Researcher: The target is the His-Xaa-Ser system protein HxsD from Pseudomonadota, possibly a single domain of it.

Target sequence: MLIKDNILVEKLNHTTKNISIKVELCFKLNQSDITLEFSYIPDKFKLIQSSIPAYLAELTKSEKFDLENLSARVIEDLYDIAVPKYITATLSEKNEDIATSITTSKNQPKFKI

Starting minibinder: DEEEEIRVTVEVESEENGLLSMTETTTVRIRRDGSIKINIRRNMVFLIDGILFYFIVDIYIEIN

Here is the predicted structure of the unmutated complex.
């Protein structure tokens, strides 16, 4: 069982073709404030919101991540499970003196924005 | 006006799945061309494995 399998989805109603979803999630990890912000245009599946905090809790517990590795893993896992038409994610870390963020994007091969 | 706001508040007092609180607001705007824009905003707090997650979800739907 892979950590990404904690990400749950539900099928969208087939009539919701002009939908976009924005998610902002904030938590503390060690002494840093972490913000995950992502937006996606769903294809067939919508993310079940409560599964995302559970996924992040497992991910940060079982692997040591710096911000770059965490952001790459999160967008890959979200894309693999939900297979959205388009997704962009920004992961931010702020501690006492430094604020850093990384933005990544993925889309289905034929999707144009 | 062409704007209506409907607010539905749901409070969940359960620690199942870690959810501590949720507030949901639905805003519906009807444009002059007859299209409808819907925003559903959820503000949630989860406690999972000792970690507090502050979670905001915005769902945007357009119906033509």
């Amino acid at each position: 069982m892979l950590i990404k399998d904690n990400i749950l989805v539900e099928k969208l109603n087939h009539t919701t073709k002009n939908i976009s979803i924005k998610v902002e999630l904030c938590f503390k990890l060690n002494q840093s404030d972490i913000t995950l912000e992502f937006s996606y245009i769903p294809d067939k599946f919508k993310l079940i919101q409560s599964s995302i905090p559970a996924y992040l809790a497992e991910l940060t517990k079982s692997e040591k991540f710096d911000l770059e590795n965490l952001s790459a893993r999160v967008i890959e896992d979200l894309y693999d499970i939900a297979v959205p038409k388009y997704i962009t994610a920004t992961l931010s870390e702020k501690n006492e003196d430094i604020a850093t963020s990384i933005t990544t994007s993925k889309n289905q091969p034929k999707f144009k924005i | 006006d062409e704007e209506e706001e409907i607010r539905v508040t749901v409070e969940v007092e359960s620690e199942e799945n870690g959810l501590l609180s949720m507030t949901e607001t639905t805003t519906v705007r009807i444009r002059r061309d007859g299209s409808i824009k819907i925003n559903i905003r959820r503000n949630m707090v989860f406690l999972i494995d000792g970690i507090l997650f502050y979670f905001i979800v915005d769902i945007y739907i357009e119906i033509n």

Modeller: Every structure and binding outcome here comes from computation, and nothing is measured.

Researcher: Does p.Glu62Gln disrupt the binder's association with the target?

Modeller: No, predicted association is unaffected. Binder residue 62 hydrogen-bonds to the target's Asn18 backbone to backbone, which glutamine does as readily as glutamate. The starting design remains the current lead.

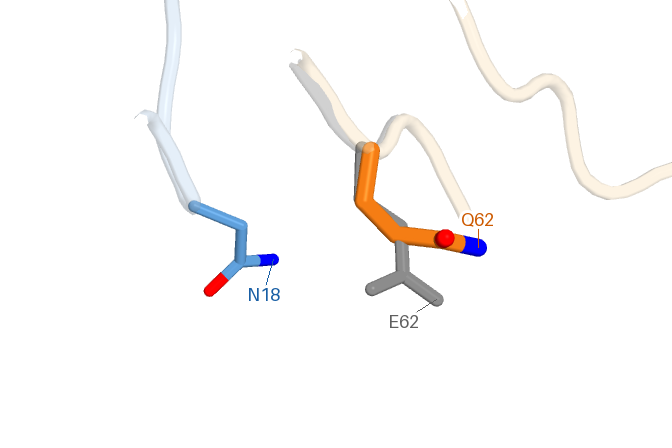
The p.Glu62Gln site beside target Asn18, with the old side chain gray, the new one orange and target residues blue. In every panel, a dashed line is a polar contact in that particular model; the text counts only contacts that most of the models share.

Researcher: Is the p.Tyr54Met variant a weaker or stronger partner?

Modeller: Apparently neither, as modelled. Methionine preserves the backbone pairing with target Cys26, so the ring seems dispensable. Binder Ile51 also reaches target Ala57, without evident benefit, and the mutation is dropped.

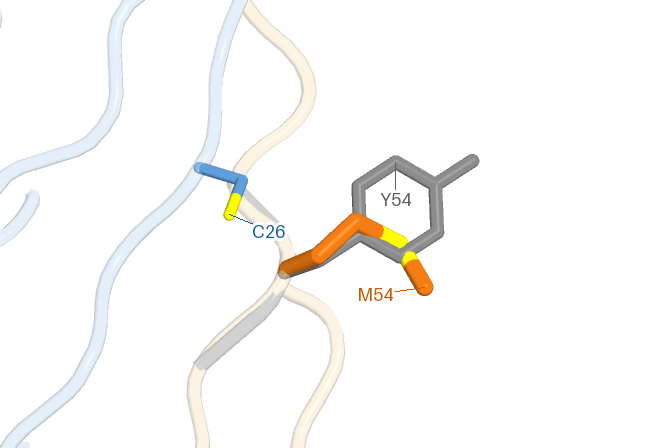
The p.Tyr54Met site with target Cys26.

Researcher: Does p.Ile51Tyr help or hurt?

Modeller: It hurts predicted binding badly and is discarded. Ile51, on the binder's fourth strand, rests against target Phe27, whereas the variant cannot be placed reliably on the target. Tyrosine may be too bulky or too polar for this nonpolar contact.

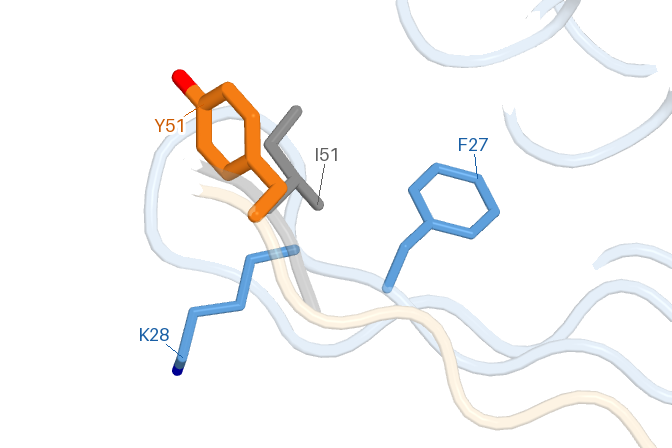
The p.Ile51Tyr site with target Phe27 and Lys28.

Researcher: Does p.Phe53Lys disrupt association?

Modeller: Yes, severely in the prediction, so the current lead stands. Binder Phe53 nestles between Leu25 and Phe27 on a target strand and Pro53, Leu56 and Ala57 on a target helix. With lysine, no dependable binding arrangement emerges, plausibly because a charge is costly to bury in that hydrophobic pocket.

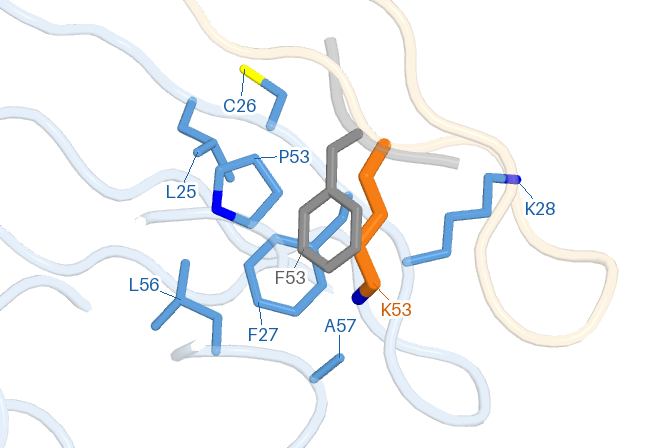
The p.Phe53Lys variant overlaid on the current lead's pose, near target Leu25, Phe27, Pro53, Leu56 and Ala57.

Researcher: Is p.Asp49Lys a weaker or stronger partner?

Modeller: Neither is predicted. In a binder loop, Asp49 forms a salt bridge with target Lys61 but lies near the like-charged Glu58. Lysine reverses this, pairing with Glu58 while approaching Lys61, so the effects probably cancel. Elsewhere, binder Ile51 gains target Ala57, and binder Ile59 loses target Ile19. The aspartate stays.

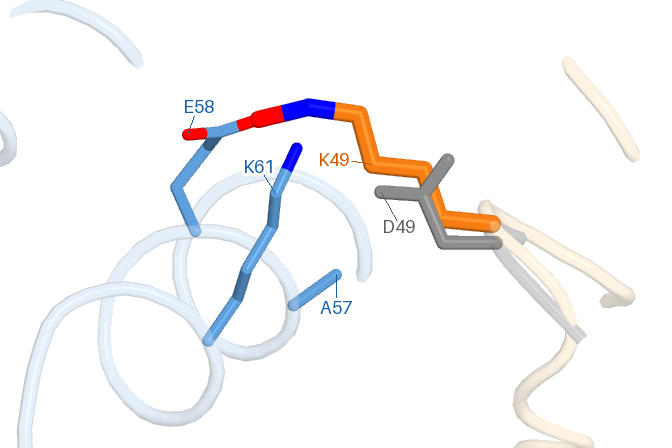
The p.Asp49Lys site with target Ala57, Glu58 and Lys61.

Researcher: Does p.Phe53Tyr/p.Tyr60Thr help or hurt?

Modeller: It hurts modelled binding and is rejected. Binder Tyr53 still meets target Leu25, Phe27 and Pro53, but loses Leu56 and Ala57. Binder Thr60 retains the backbone bond to target Ser20, while neighbouring Ile59 slips off target Ile19. A hydroxyl in the hydrophobic pocket is a plausible cause, though this step cannot separate the mutations.

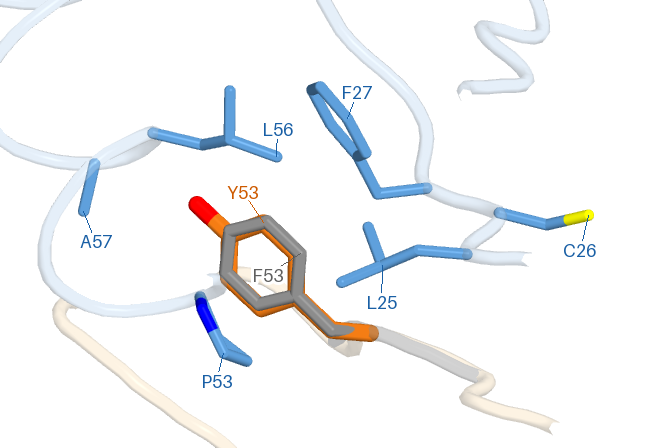
The p.Phe53Tyr site with target Leu25, Phe27, Pro53, Leu56 and Ala57.

Researcher: Does p.Ile59Leu disrupt association?

Modeller: No, computed association holds steady. Binder Ile59 touches target Ile19 and Ile21, whereas leucine reaches only Ile21. Binder Arg42 also leaves the vicinity of the like-charged target Lys46. The exact shape at 59 seems unimportant, and the current lead is unchanged.

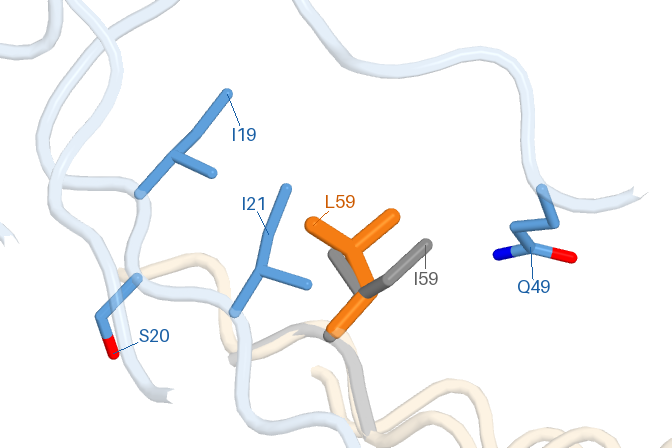
The p.Ile59Leu site with target Ile19, Ser20, Ile21 and Gln49.

Researcher: Is p.Phe46Tyr/p.Glu62Tyr a weaker or stronger partner?

Modeller: Stronger, the prediction suggests, and it becomes the current lead. On the binder's third strand, Tyr46 lies against target Ser50 and Pro53 as phenylalanine did, a partly polar surface that may suit a hydroxyl. Binder Tyr62 keeps its backbone pairing with target Asn18 and adds another hydrogen bond to it.

Elsewhere, binder Glu16 touches and hydrogen-bonds to target Ser50, and binder Ile51 reaches target Ala57, while binder Phe53 and Phe55 lose target Leu25 and Ile52, respectively. The added hydrogen bonds may contribute, but neither mutation can be credited alone.

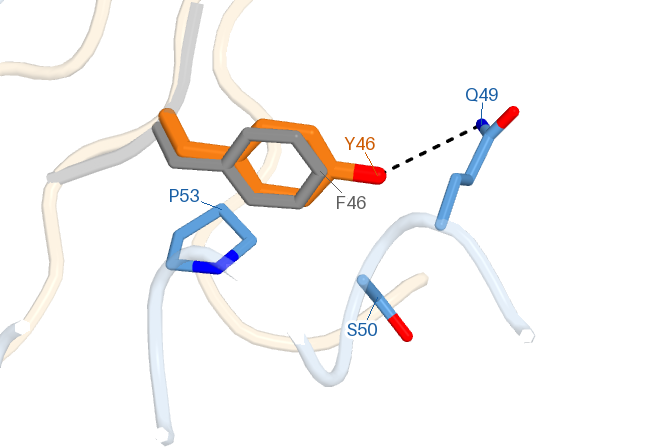
The p.Phe46Tyr site with target Gln49, Ser50 and Pro53.

Researcher: On this background, does p.Asp49Lys help or hurt?

Modeller: Neither, by prediction. The salt bridge moves from target Lys61 to Glu58, contact with target Ala57 persists, and a hydrogen bond involving backbone forms with Lys61. That looks favorable but yields no clear gain, so the mutation is left out.

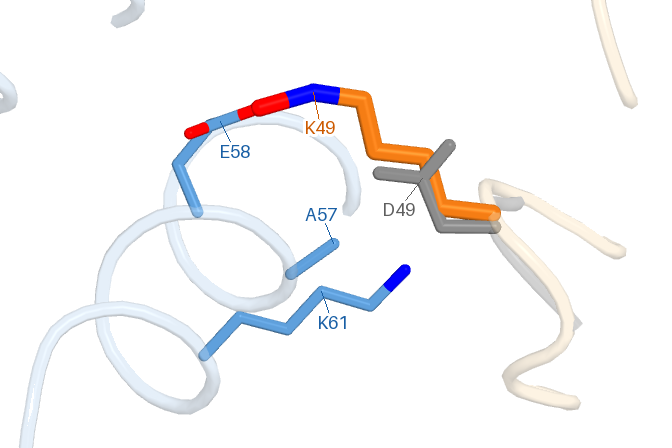
The p.Asp49Lys site alongside target Ala57, Glu58 and Lys61.

Researcher: Does p.Phe53Leu/p.Ile59Thr disrupt association?

Modeller: Yes, predicted association suffers greatly, and both are discarded. In the current lead, binder Phe53 contacts target Phe27, Pro53, Leu56 and Ala57, and binder Ile59 covers target Ile19 and Ile21. The variant has no trustworthy placement. Leucine may underfill the pocket, although threonine's polarity could also contribute.

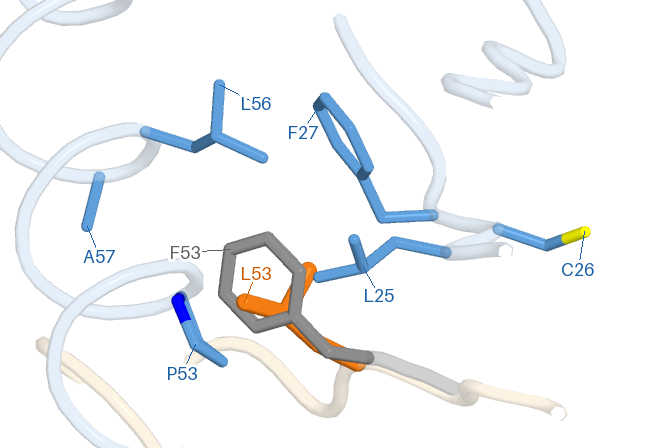
The p.Phe53Leu site overlaid on the current lead's pose, near target Leu25, Phe27, Pro53, Leu56 and Ala57.

Researcher: Is p.Phe55Met a weaker or stronger partner?

Modeller: Stronger, as computed, making it the current lead. Binder residue 55 also sits between the target's strand and helix. Methionine keeps phenylalanine's contacts with target Leu25, Gln49 and Pro53, gives up Val23 and picks up Ile52. A flexible nonpolar chain may follow this groove better than a rigid ring.

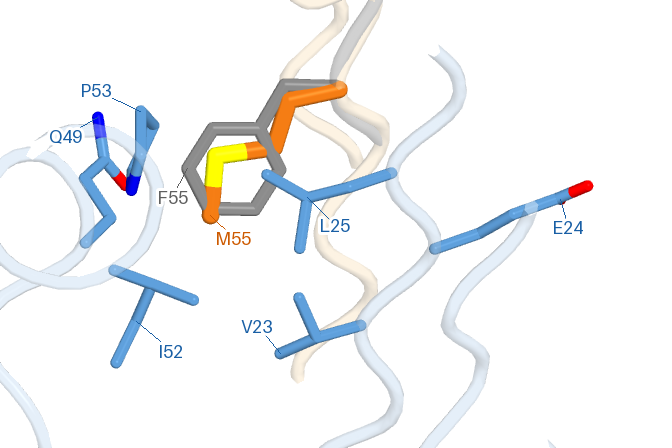
The p.Phe55Met site with target Val23, Leu25, Gln49, Ile52 and Pro53.

Researcher: Does p.Ile48Val help or hurt?

Modeller: Neither, in the model. Binder Ile48 leans on Pro53 and Ala54 of the target helix, while the shorter valine only grazes these and Ala57. Snug contact seems optional here, but the isoleucine stays.

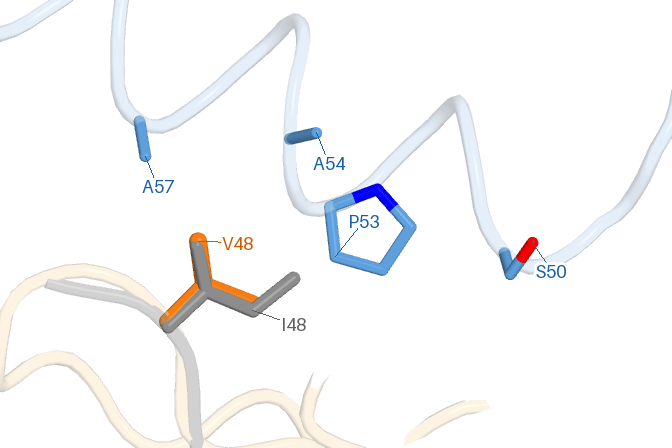
The p.Ile48Val site with target Pro53, Ala54 and Ala57.

Researcher: Does p.Ile59Glu disrupt association?

Modeller: No, association is expected to be much the same. Glutamate loses target Ile19, keeps Ile21 and settles against target Lys46 in a salt bridge. The charge pairing may offset the lost hydrophobic contact. It is not carried forward.

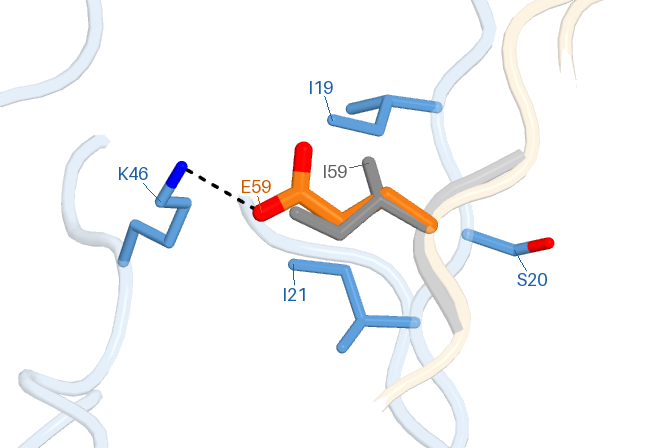
The p.Ile59Glu site with target Ile19, Ile21 and Lys46.

Researcher: Is p.Arg7Thr a weaker or stronger partner?

Modeller: Apparently neither, by prediction. This position on the binder's first strand has no lasting contact with the target either way, and the current lead stands.

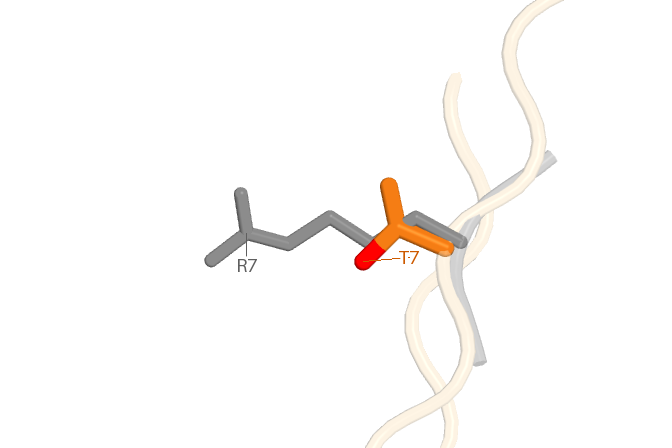
The p.Arg7Thr site, with no target residue close enough to draw.

Researcher: With Met55 in the binder, does p.Asp49Lys help or hurt?

Modeller: Neither is predicted, so it is set aside. Lysine touches target Ala57 and bridges to Glu58 instead of Lys61, which is now the nearby like charge. Again, one attraction and repulsion seem to be exchanged for another.

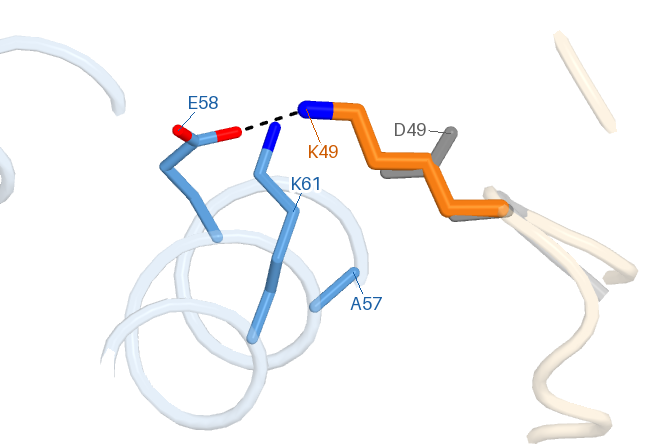
The p.Asp49Lys site near target Ala57, Glu58 and Lys61.

Researcher: Does p.Glu4Ile/p.Glu15Gly disrupt association?

Modeller: No, modelled association is unaffected. Neither binder position, 4 on the first strand or 15 in a loop, steadily engages the target before or after. Binder Arg42 and Val57 come to rest against target Gln49 without evident benefit, and neither mutation is kept.

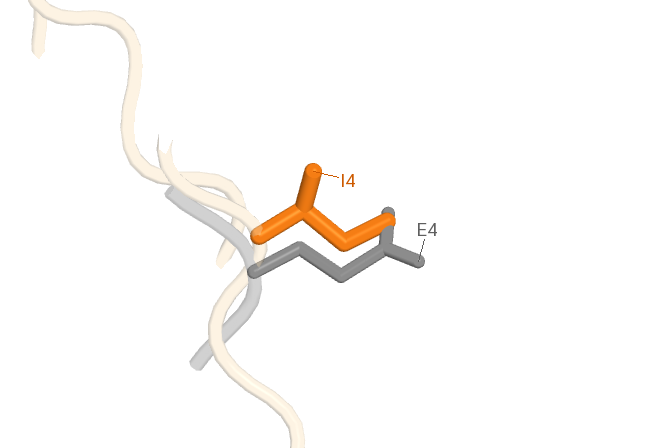
The p.Glu4Ile site, with no target residue within drawing range.

Researcher: Is p.Met44Pro a weaker or stronger partner?

Modeller: Neither, as computed, and the methionine stays. Proline maintains the contact with target Gln49. Binder Tyr46 gains a hydrogen bond to Gln49 as binder Arg42 loses one, binder Asp49 touches target Ala57, and binder Met55 loses target Gln49 and Ile52. Proline usually disturbs a strand, and the contacts do not explain its tolerance here.

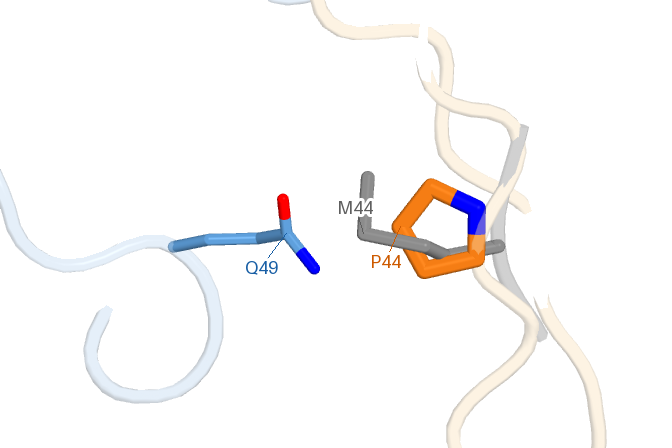
The p.Met44Pro site with target Gln49.

Researcher: Which design is best overall?

Modeller: The one carrying p.Phe46Tyr/p.Phe55Met/p.Glu62Tyr. It is predicted to bind far better than the starting design, with a confidently modelled interface.

Final sequence: DEEEEIRVTVEVESEENGLLSMTETTTVRIRRDGSIKINIRRNMVYLIDGILFYMIVDIYIYIN

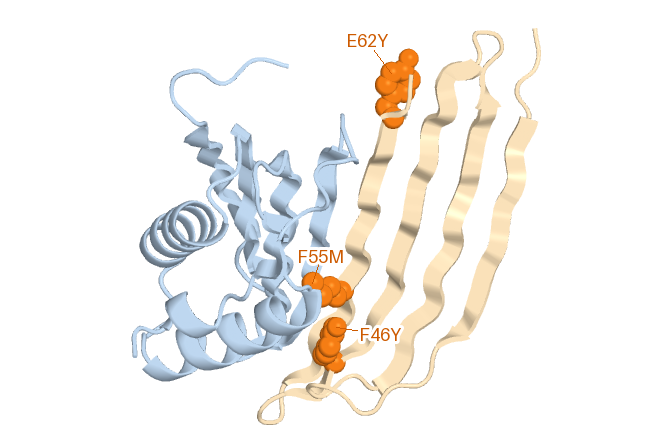
The final complex, with the target pale blue, the binder pale orange and side chains differing from the start as orange spheres.

Researcher: What does this target want from a binder?

Modeller: The predictions favor a strand that pairs with target residues 18 to 26 through the backbone of binder positions 54, 56, 58, 60 and 62, with nonpolar side chains in between covering the target's strand and helix. They favor phenylalanine at binder 53, isoleucine over tyrosine at 51 against target Phe27, and methionine over phenylalanine at 55. Tyrosines at binder 46 and 62 are favored as a pair.

There is latitude at binder 44, 48 and 54. Position 49 accepts either charge between target Glu58 and Lys61, and 59 accepts isoleucine, leucine or a glutamate that reaches target Lys46. Mutations away from the interface offer no predicted gain.

The predictions argue most strongly against a bulky polar ring at binder 51 and a positive charge at 53. Tyrosine and leucine at 53 also look risky, though each appears only alongside another mutation.